# Mutating a minibinder against a UbiC transcription regulator-associated domain

The target is a UbiC transcription regulator-associated domain-containing protein from Micromonosporaceae, represented by this sequence: MRRRVLYANGEPTQIADSYYPWSIVRGDKALMRPEVGKGGSYSRLAELGYGPVRFTEDVTVRVPDDAEQRALELEATQPVFEIWHVAYAADDVPVEVCIHVMPGHLWTLKYDWDDVSAQDGP

The starting binder has 89 residues: MITFTLQKLPGTNKILITADDGTEAIVEDITKNQTTTLTTKDGVRLTVEVDAENNKLFLAVSGESGALKVSIDDVDKPFVLEVETEVEQ

Structure prediction before any mutation:
């Protein structure tokens, strides 16, 4: 698991946790280094033959749990986006799950796509 | 840890974007809708979109679908984004 916390002027604004299947991590422990950013993990996966070819995002709106309230400095009634971003290699093999917790008053979700099929919509 | 700083250049309509690795980008005119991207030496991206009508910036790190909402007035002083990473095996 890799955890990223985004701070704006010292205040926490997002928690993002990345999970990798054990069989992939066993092949390249560099994915677990603190200095590897999200874009860097996809390059490492591609080098191992697990390059992502498809992504999904599942968005849920909920109130934060106690740990999230402390970590993001939220009141219990301030809703968050919980986003499951899943990267798939060929043959629908999941290679990364990233779970984002984003305070709804700080973030907007933006989608922009062309008038073509096969893009993930809202 | 990766750090980005945004600051409006005094007396101008420009915002200087810097990363702690020395990379820079400039939002050339905050009175116009536009998008500016800074890519760090390690490939981390910060995208800054100007919404001039509403006096806002939308900040996105590494191509995430979500954007952090920031008032342009808040970048009259240095505005600092930090990405802290912790790894657990």

The site includes two stretches of the target. Binder strand 8 and the following loop pair with the target's backbone from R3 to N9, while strand 7 and the preceding loop run along target L106 to K110. All structures and binding effects here are computed predictions, not experimental findings. Each design is made from, and compared with, the best so far, called the incumbent.

## L68K and P78V

Modelling L68K with P78V suggests far poorer binding to the target. In the incumbent, L68 of strand 7 rests against target T13, L106 and W107, while loop residue P78 only grazes target N9. The mutant cannot be placed reliably. A charge in leucine's largely nonpolar seat is a plausible cause, although the two mutations are not separated.

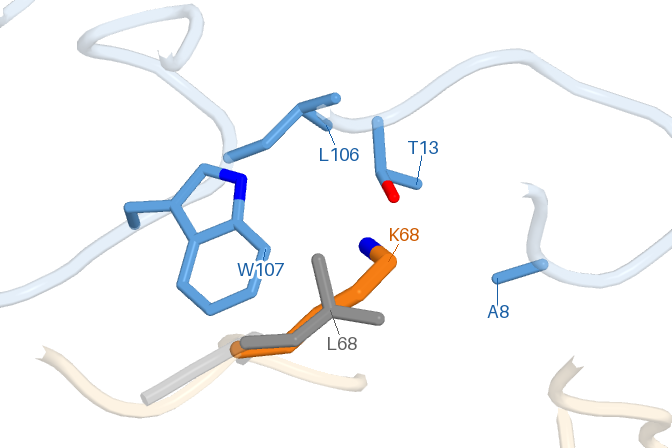
L68K beside target T13, L106 and W107, with the old side chain gray, the new one orange and target residues blue. Throughout, dashed lines are the polar contacts of just the one model drawn; a bond that most other predictions lack is treated as absent in the text.

## K69A

Carrying K69A, the binder is predicted to bind worse than the incumbent. This strand 7 lysine lies along target L106, W107 and T108 and shares a backbone hydrogen bond with L106. Alanine loses the bond and scarcely reaches L106 and T108, suggesting that the long side chain helps seat the strand. A new hydrogen bond from binder G63 to target K38 does not compensate.

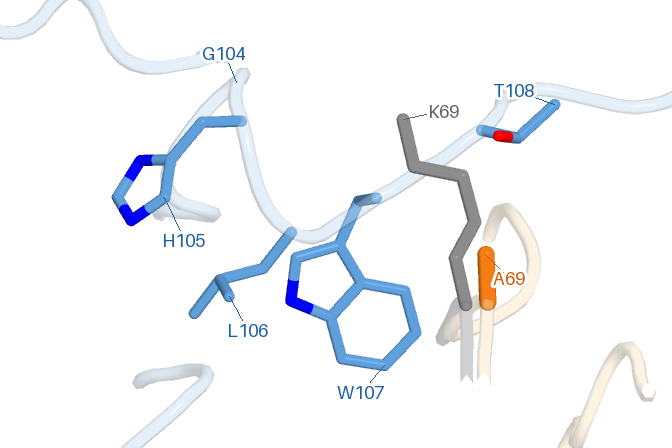
K69A beside target L106, W107 and T108.

## E49L

When E49L is introduced into the incumbent, predicted binding declines. Binder E49, on strand 5, forms a salt bridge with target K110. Leucine still touches that lysine, and binder S65 gains contact with target H100, but the charge pair appears to be worth more than this packing.

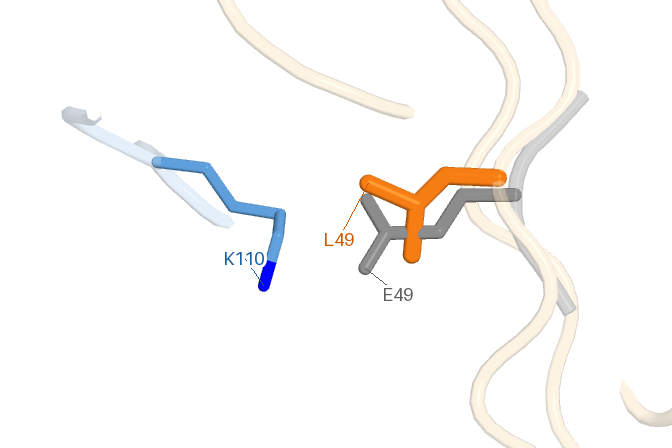
E49L opposite target K110.

## K69Y

The predicted result of K69Y is poorer binding. Tyrosine preserves the backbone hydrogen bond to target L106 but gives up lysine's packing along L106 to T108. Bulk alone therefore seems insufficient, perhaps because a rigid ring cannot follow this surface as a flexible chain does.

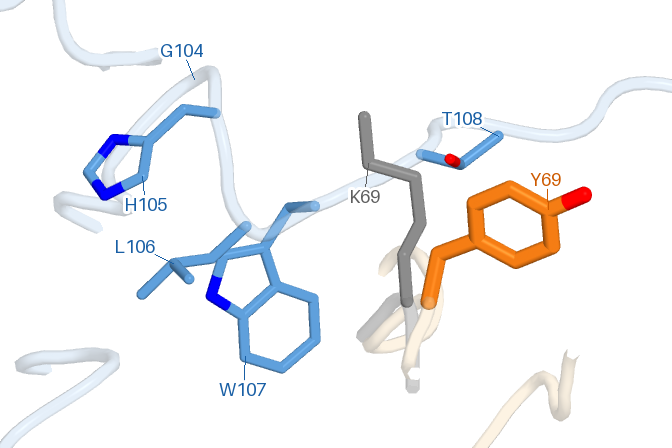
K69Y alongside target residues G104 to T108.

## A67R

The design carrying A67R is predicted to outperform the incumbent. This loop position keeps its backbone hydrogen bond with target T108, and arginine adds packing against T108 and K110. The added surface apparently outweighs both the nearby positive charge and a lost contact between binder E82 and target Y7. A67R is carried forward.

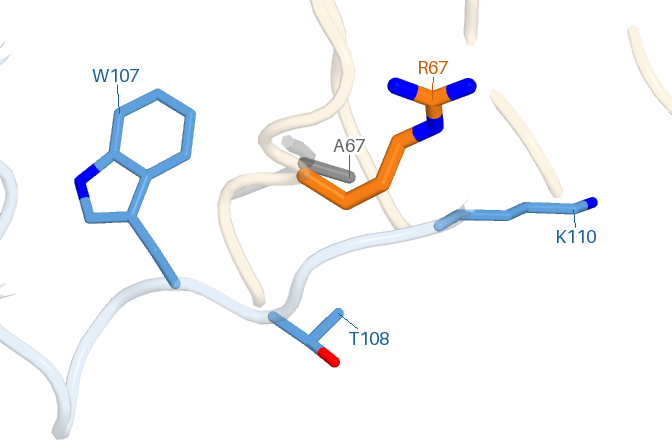
A67R near target W107, T108 and K110.

## V80M

Modelling V80M points to much weaker binding. Binder V80 ties strand 8 to target N9 through its backbone. With methionine the binder shifts: residue 80 pairs with target D112 instead, and binder R67 no longer rests on target K110. The β-branched valine, which favors strand geometry, may help hold the original pairing.

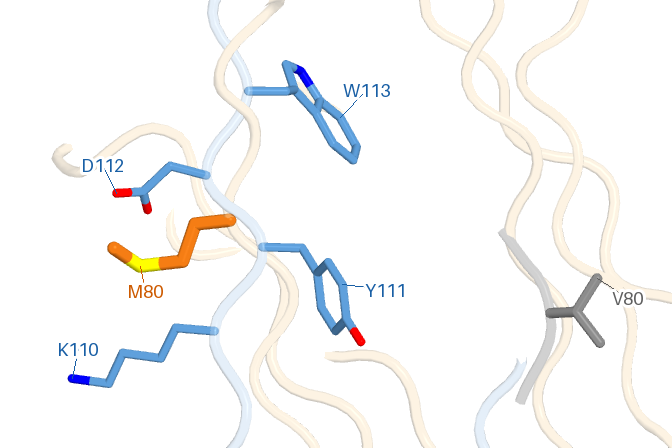
V80M near target K110 to W113, with the earlier binder overlaid on this design's pose.

## D42N and K69A

With D42N and K69A, the binder is expected to bind less well than the incumbent. Loop residue 42 has only glancing target contacts before and after. Alanine again removes the bond and packing at position 69, and binder F58 leaves target T108. New contacts with target P34, G37 and K38 do not offset a decline that agrees with K69A alone.

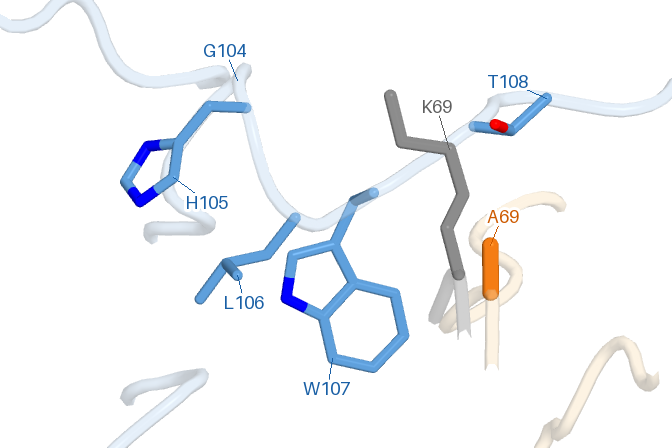
K69A facing target residues G104 to T108.

## F58V and L81F

When F58V and L81F enter the incumbent, predicted binding falls steeply. Binder F58, on strand 6, ordinarily meets target T108, and L81, on strand 8, fits against target L6 and A8. No dependable complex emerges, so lost packing at the first position and crowding at the second remain conjectures.

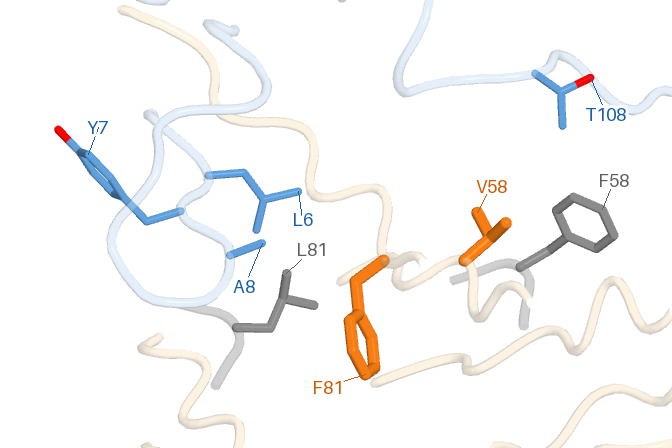
L81F and F58V overlaid on the earlier pose, near target L6, A8 and T108.

## K69R and E86D

For K69R with E86D, the computed verdict is improved binding. Arginine retains lysine's contacts and adds hydrogen bonds to target T108 and the backbone of H105 and W107, as suits a guanidinium group with several donors. In the terminal loop, D86 keeps the backbone bond to target R3, while binder V87 and Q89 gain contacts with that residue. Either mutation may contribute, and both are carried forward.

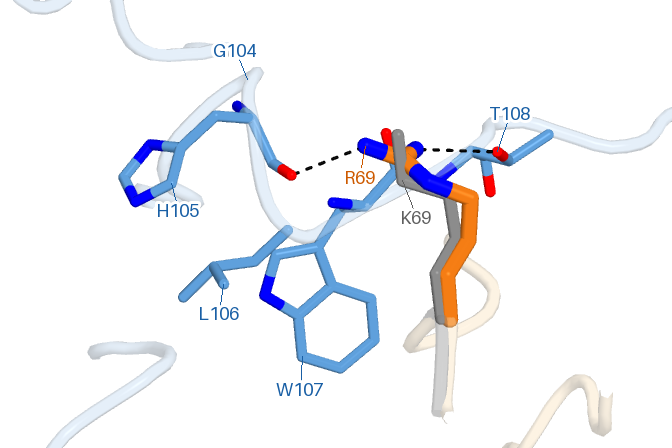
K69R beside target H105, L106, W107 and T108.

## E82T, E84K and V87N

The design bearing E82T, E84K and V87N roughly matches the incumbent in predicted binding. Strand 8 positions 82 and 84 keep their backbone bonds to target Y7 and V5, respectively, although K84 lacks glutamate's hydrogen bond to Y7. Binder residues 87 and 89 release target R3, while binder T85 gains target R2. Backbone pairing along the strand seems to matter more than these side chains. The mutations are not retained.

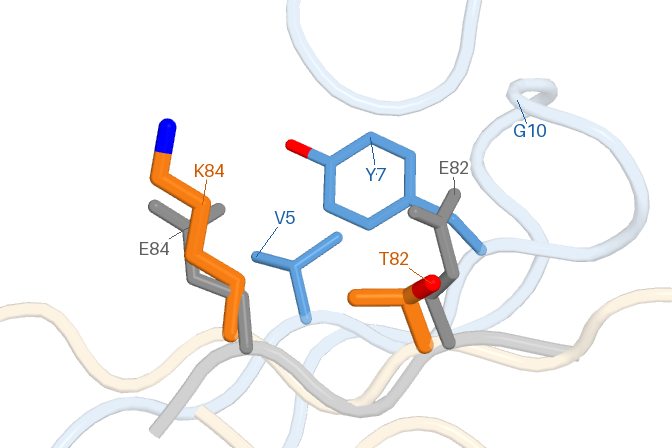
E84K and E82T across from target V5, Y7 and G10.

## E64H and G66N

Modelling E64H with G66N suggests essentially unchanged binding. In this binder loop, histidine trades a salt bridge with target R4 and a hydrogen bond to Q14 for contact with target H85. Asparagine, replacing a glycine that hardly engages, hydrogen-bonds to target H100 and lies against M102 and W107. Loss and gain may cancel, and the incumbent stays.

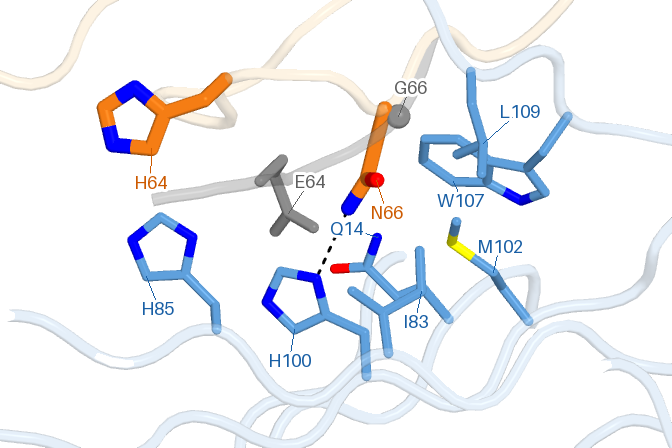
G66N and E64H among target Q14, H85, H100, M102 and W107.

## L68I, R69G and F79R

Carrying L68I, R69G and F79R, the binder is predicted to bind far worse than the incumbent. These mutations reshape the side chain against target T13, L106 and W107, remove arginine's hydrogen bonds, and put a charge where strand 8 meets target A8 and N9. No reliable arrangement is found, and the loss cannot be assigned to any one mutation.

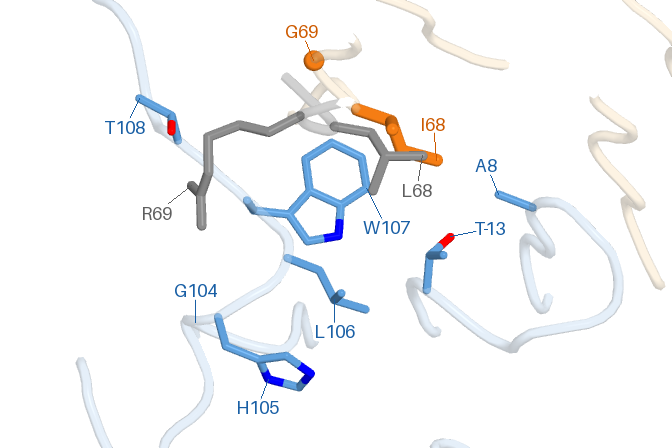
R69G and L68I near target T13 and G104 to T108.

## F58L, E64I and E84D

When F58L, E64I and E84D are introduced, predicted binding drops sharply. Binder F58 only brushes target T108 in this comparison. Isoleucine cannot reproduce the polar bonds of E64 to target R4 and Q14, and the shorter aspartate may fall short of target Y7. Without a credible modelled complex, the contacts leave the cause unresolved.

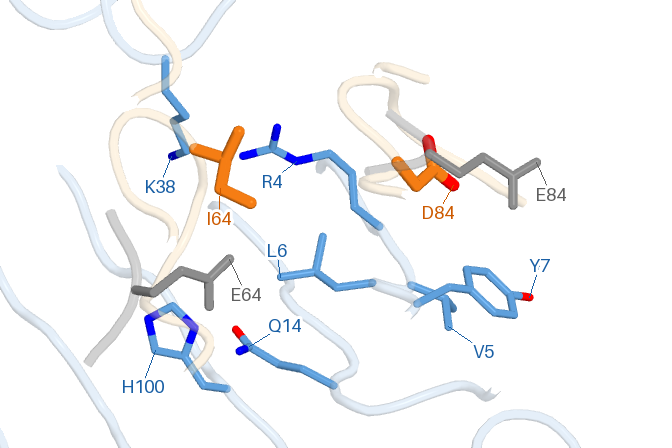
E84D and E64I near target R4, V5, Y7 and Q14.

## S65A, V83L and E84K

Together, S65A, V83L and E84K yield better predicted binding. Loop residue 65 exchanges a hydrogen bond to target E57 for bonds from its backbone to Q14 and H100, and its methyl group suits new packing against H100 and M102. On strand 8, residue 83 switches from target R4 to the nonpolar L6, which binder V61 also now reaches. The backbone of binder G63 gains a bond to target R4, although binder R67 sits close to the like charge of target K110.

K84 again loses the hydrogen bond to target Y7, so the other two mutations are the likelier contributors, though neither is isolated. All three are carried forward.

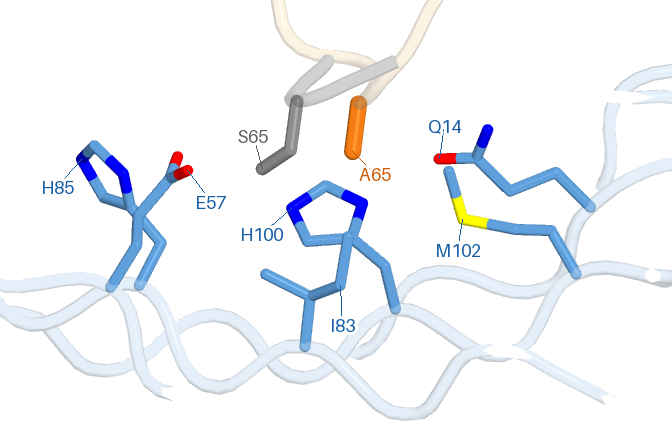
S65A among target Q14, E57, H100 and M102.

## F58Y

The design carrying F58Y is computed to bind about as well as the incumbent. Phenylalanine rests on target T108, whereas tyrosine only skims it, and the added hydroxyl brings no evident benefit. Phenylalanine is kept.

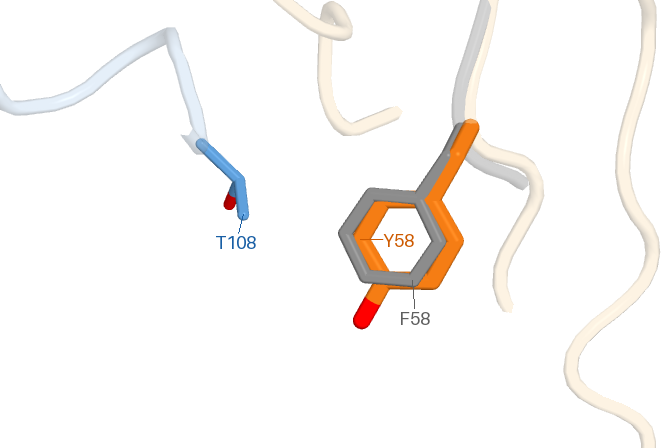
F58Y beside target T108.

## L59I, R67Q and L83N

Modelling L59I, R67Q and L83N indicates far poorer binding. In the incumbent, L59 of strand 6 grazes target W107, R67 engages target T108 and K110, and L83 covers target L6. A polar asparagine against that leucine is plausibly costly, as is losing arginine's reach, but the mutant has no trustworthy placement and the effects are not separated.

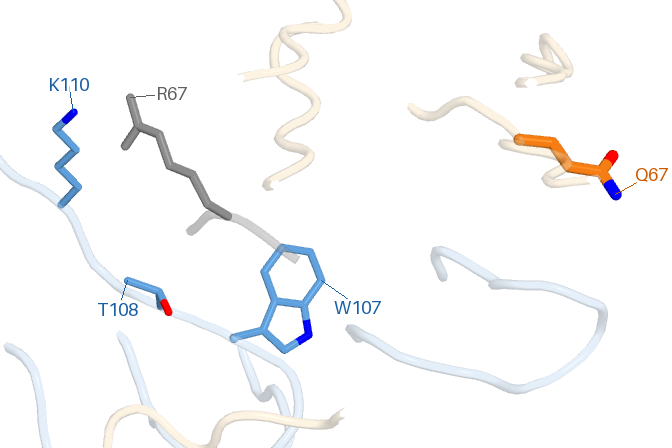
R67Q overlaid on the earlier pose, near target W107, T108 and K110.

## What the target asks of a binder

The best design overall combines S65A, A67R, K69R, V83L, E84K and E86D, and is predicted to bind far better than the start, with a confidently modelled interface.

Its sequence is: MITFTLQKLPGTNKILITADDGTEAIVEDITKNQTTTLTTKDGVRLTVEVDAENNKLFLAVSGEAGRLRVSIDDVDKPFVLELKTDVEQ

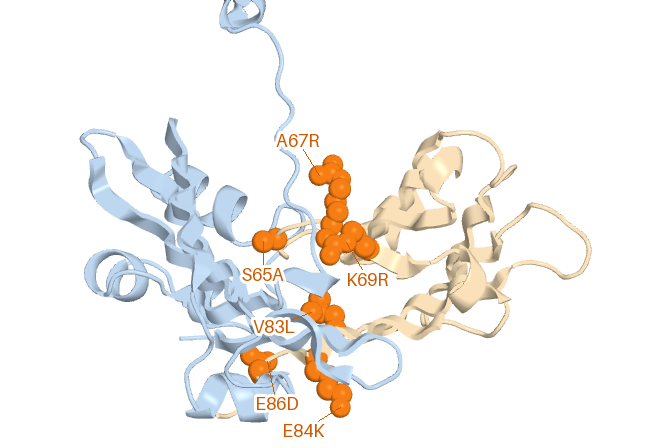
The whole final complex, with the target pale blue, the binder pale orange and side chains differing from the start as orange spheres.

The predictions favor a binder that pairs its backbone with both stretches of the target and supports that pairing with nonpolar side chains. Binder L68 lies against target T13, L106 and W107, while binder V61, F79, L81 and L83 together cover target L6, A8 and N9. Valine is preferred to methionine at binder position 80, and the best design places a small alanine at 65 against target H100 and M102.

Around this core, the predictions favor an acid at binder position 49 for target K110, a long side chain such as arginine at 67, and a long, flexible hydrogen-bond donor at 69. Binder E64 supplies a salt bridge to target R4, though histidine is tolerated there alongside G66N. Binder positions 82, 84 and 87 accept some variation, and 58 accepts phenylalanine or tyrosine. The predictions argue against alanine or tyrosine at 69 and leucine at 49. They also disfavor charged or polar residues at 68, 79 and 83, although that evidence comes only from combined mutations.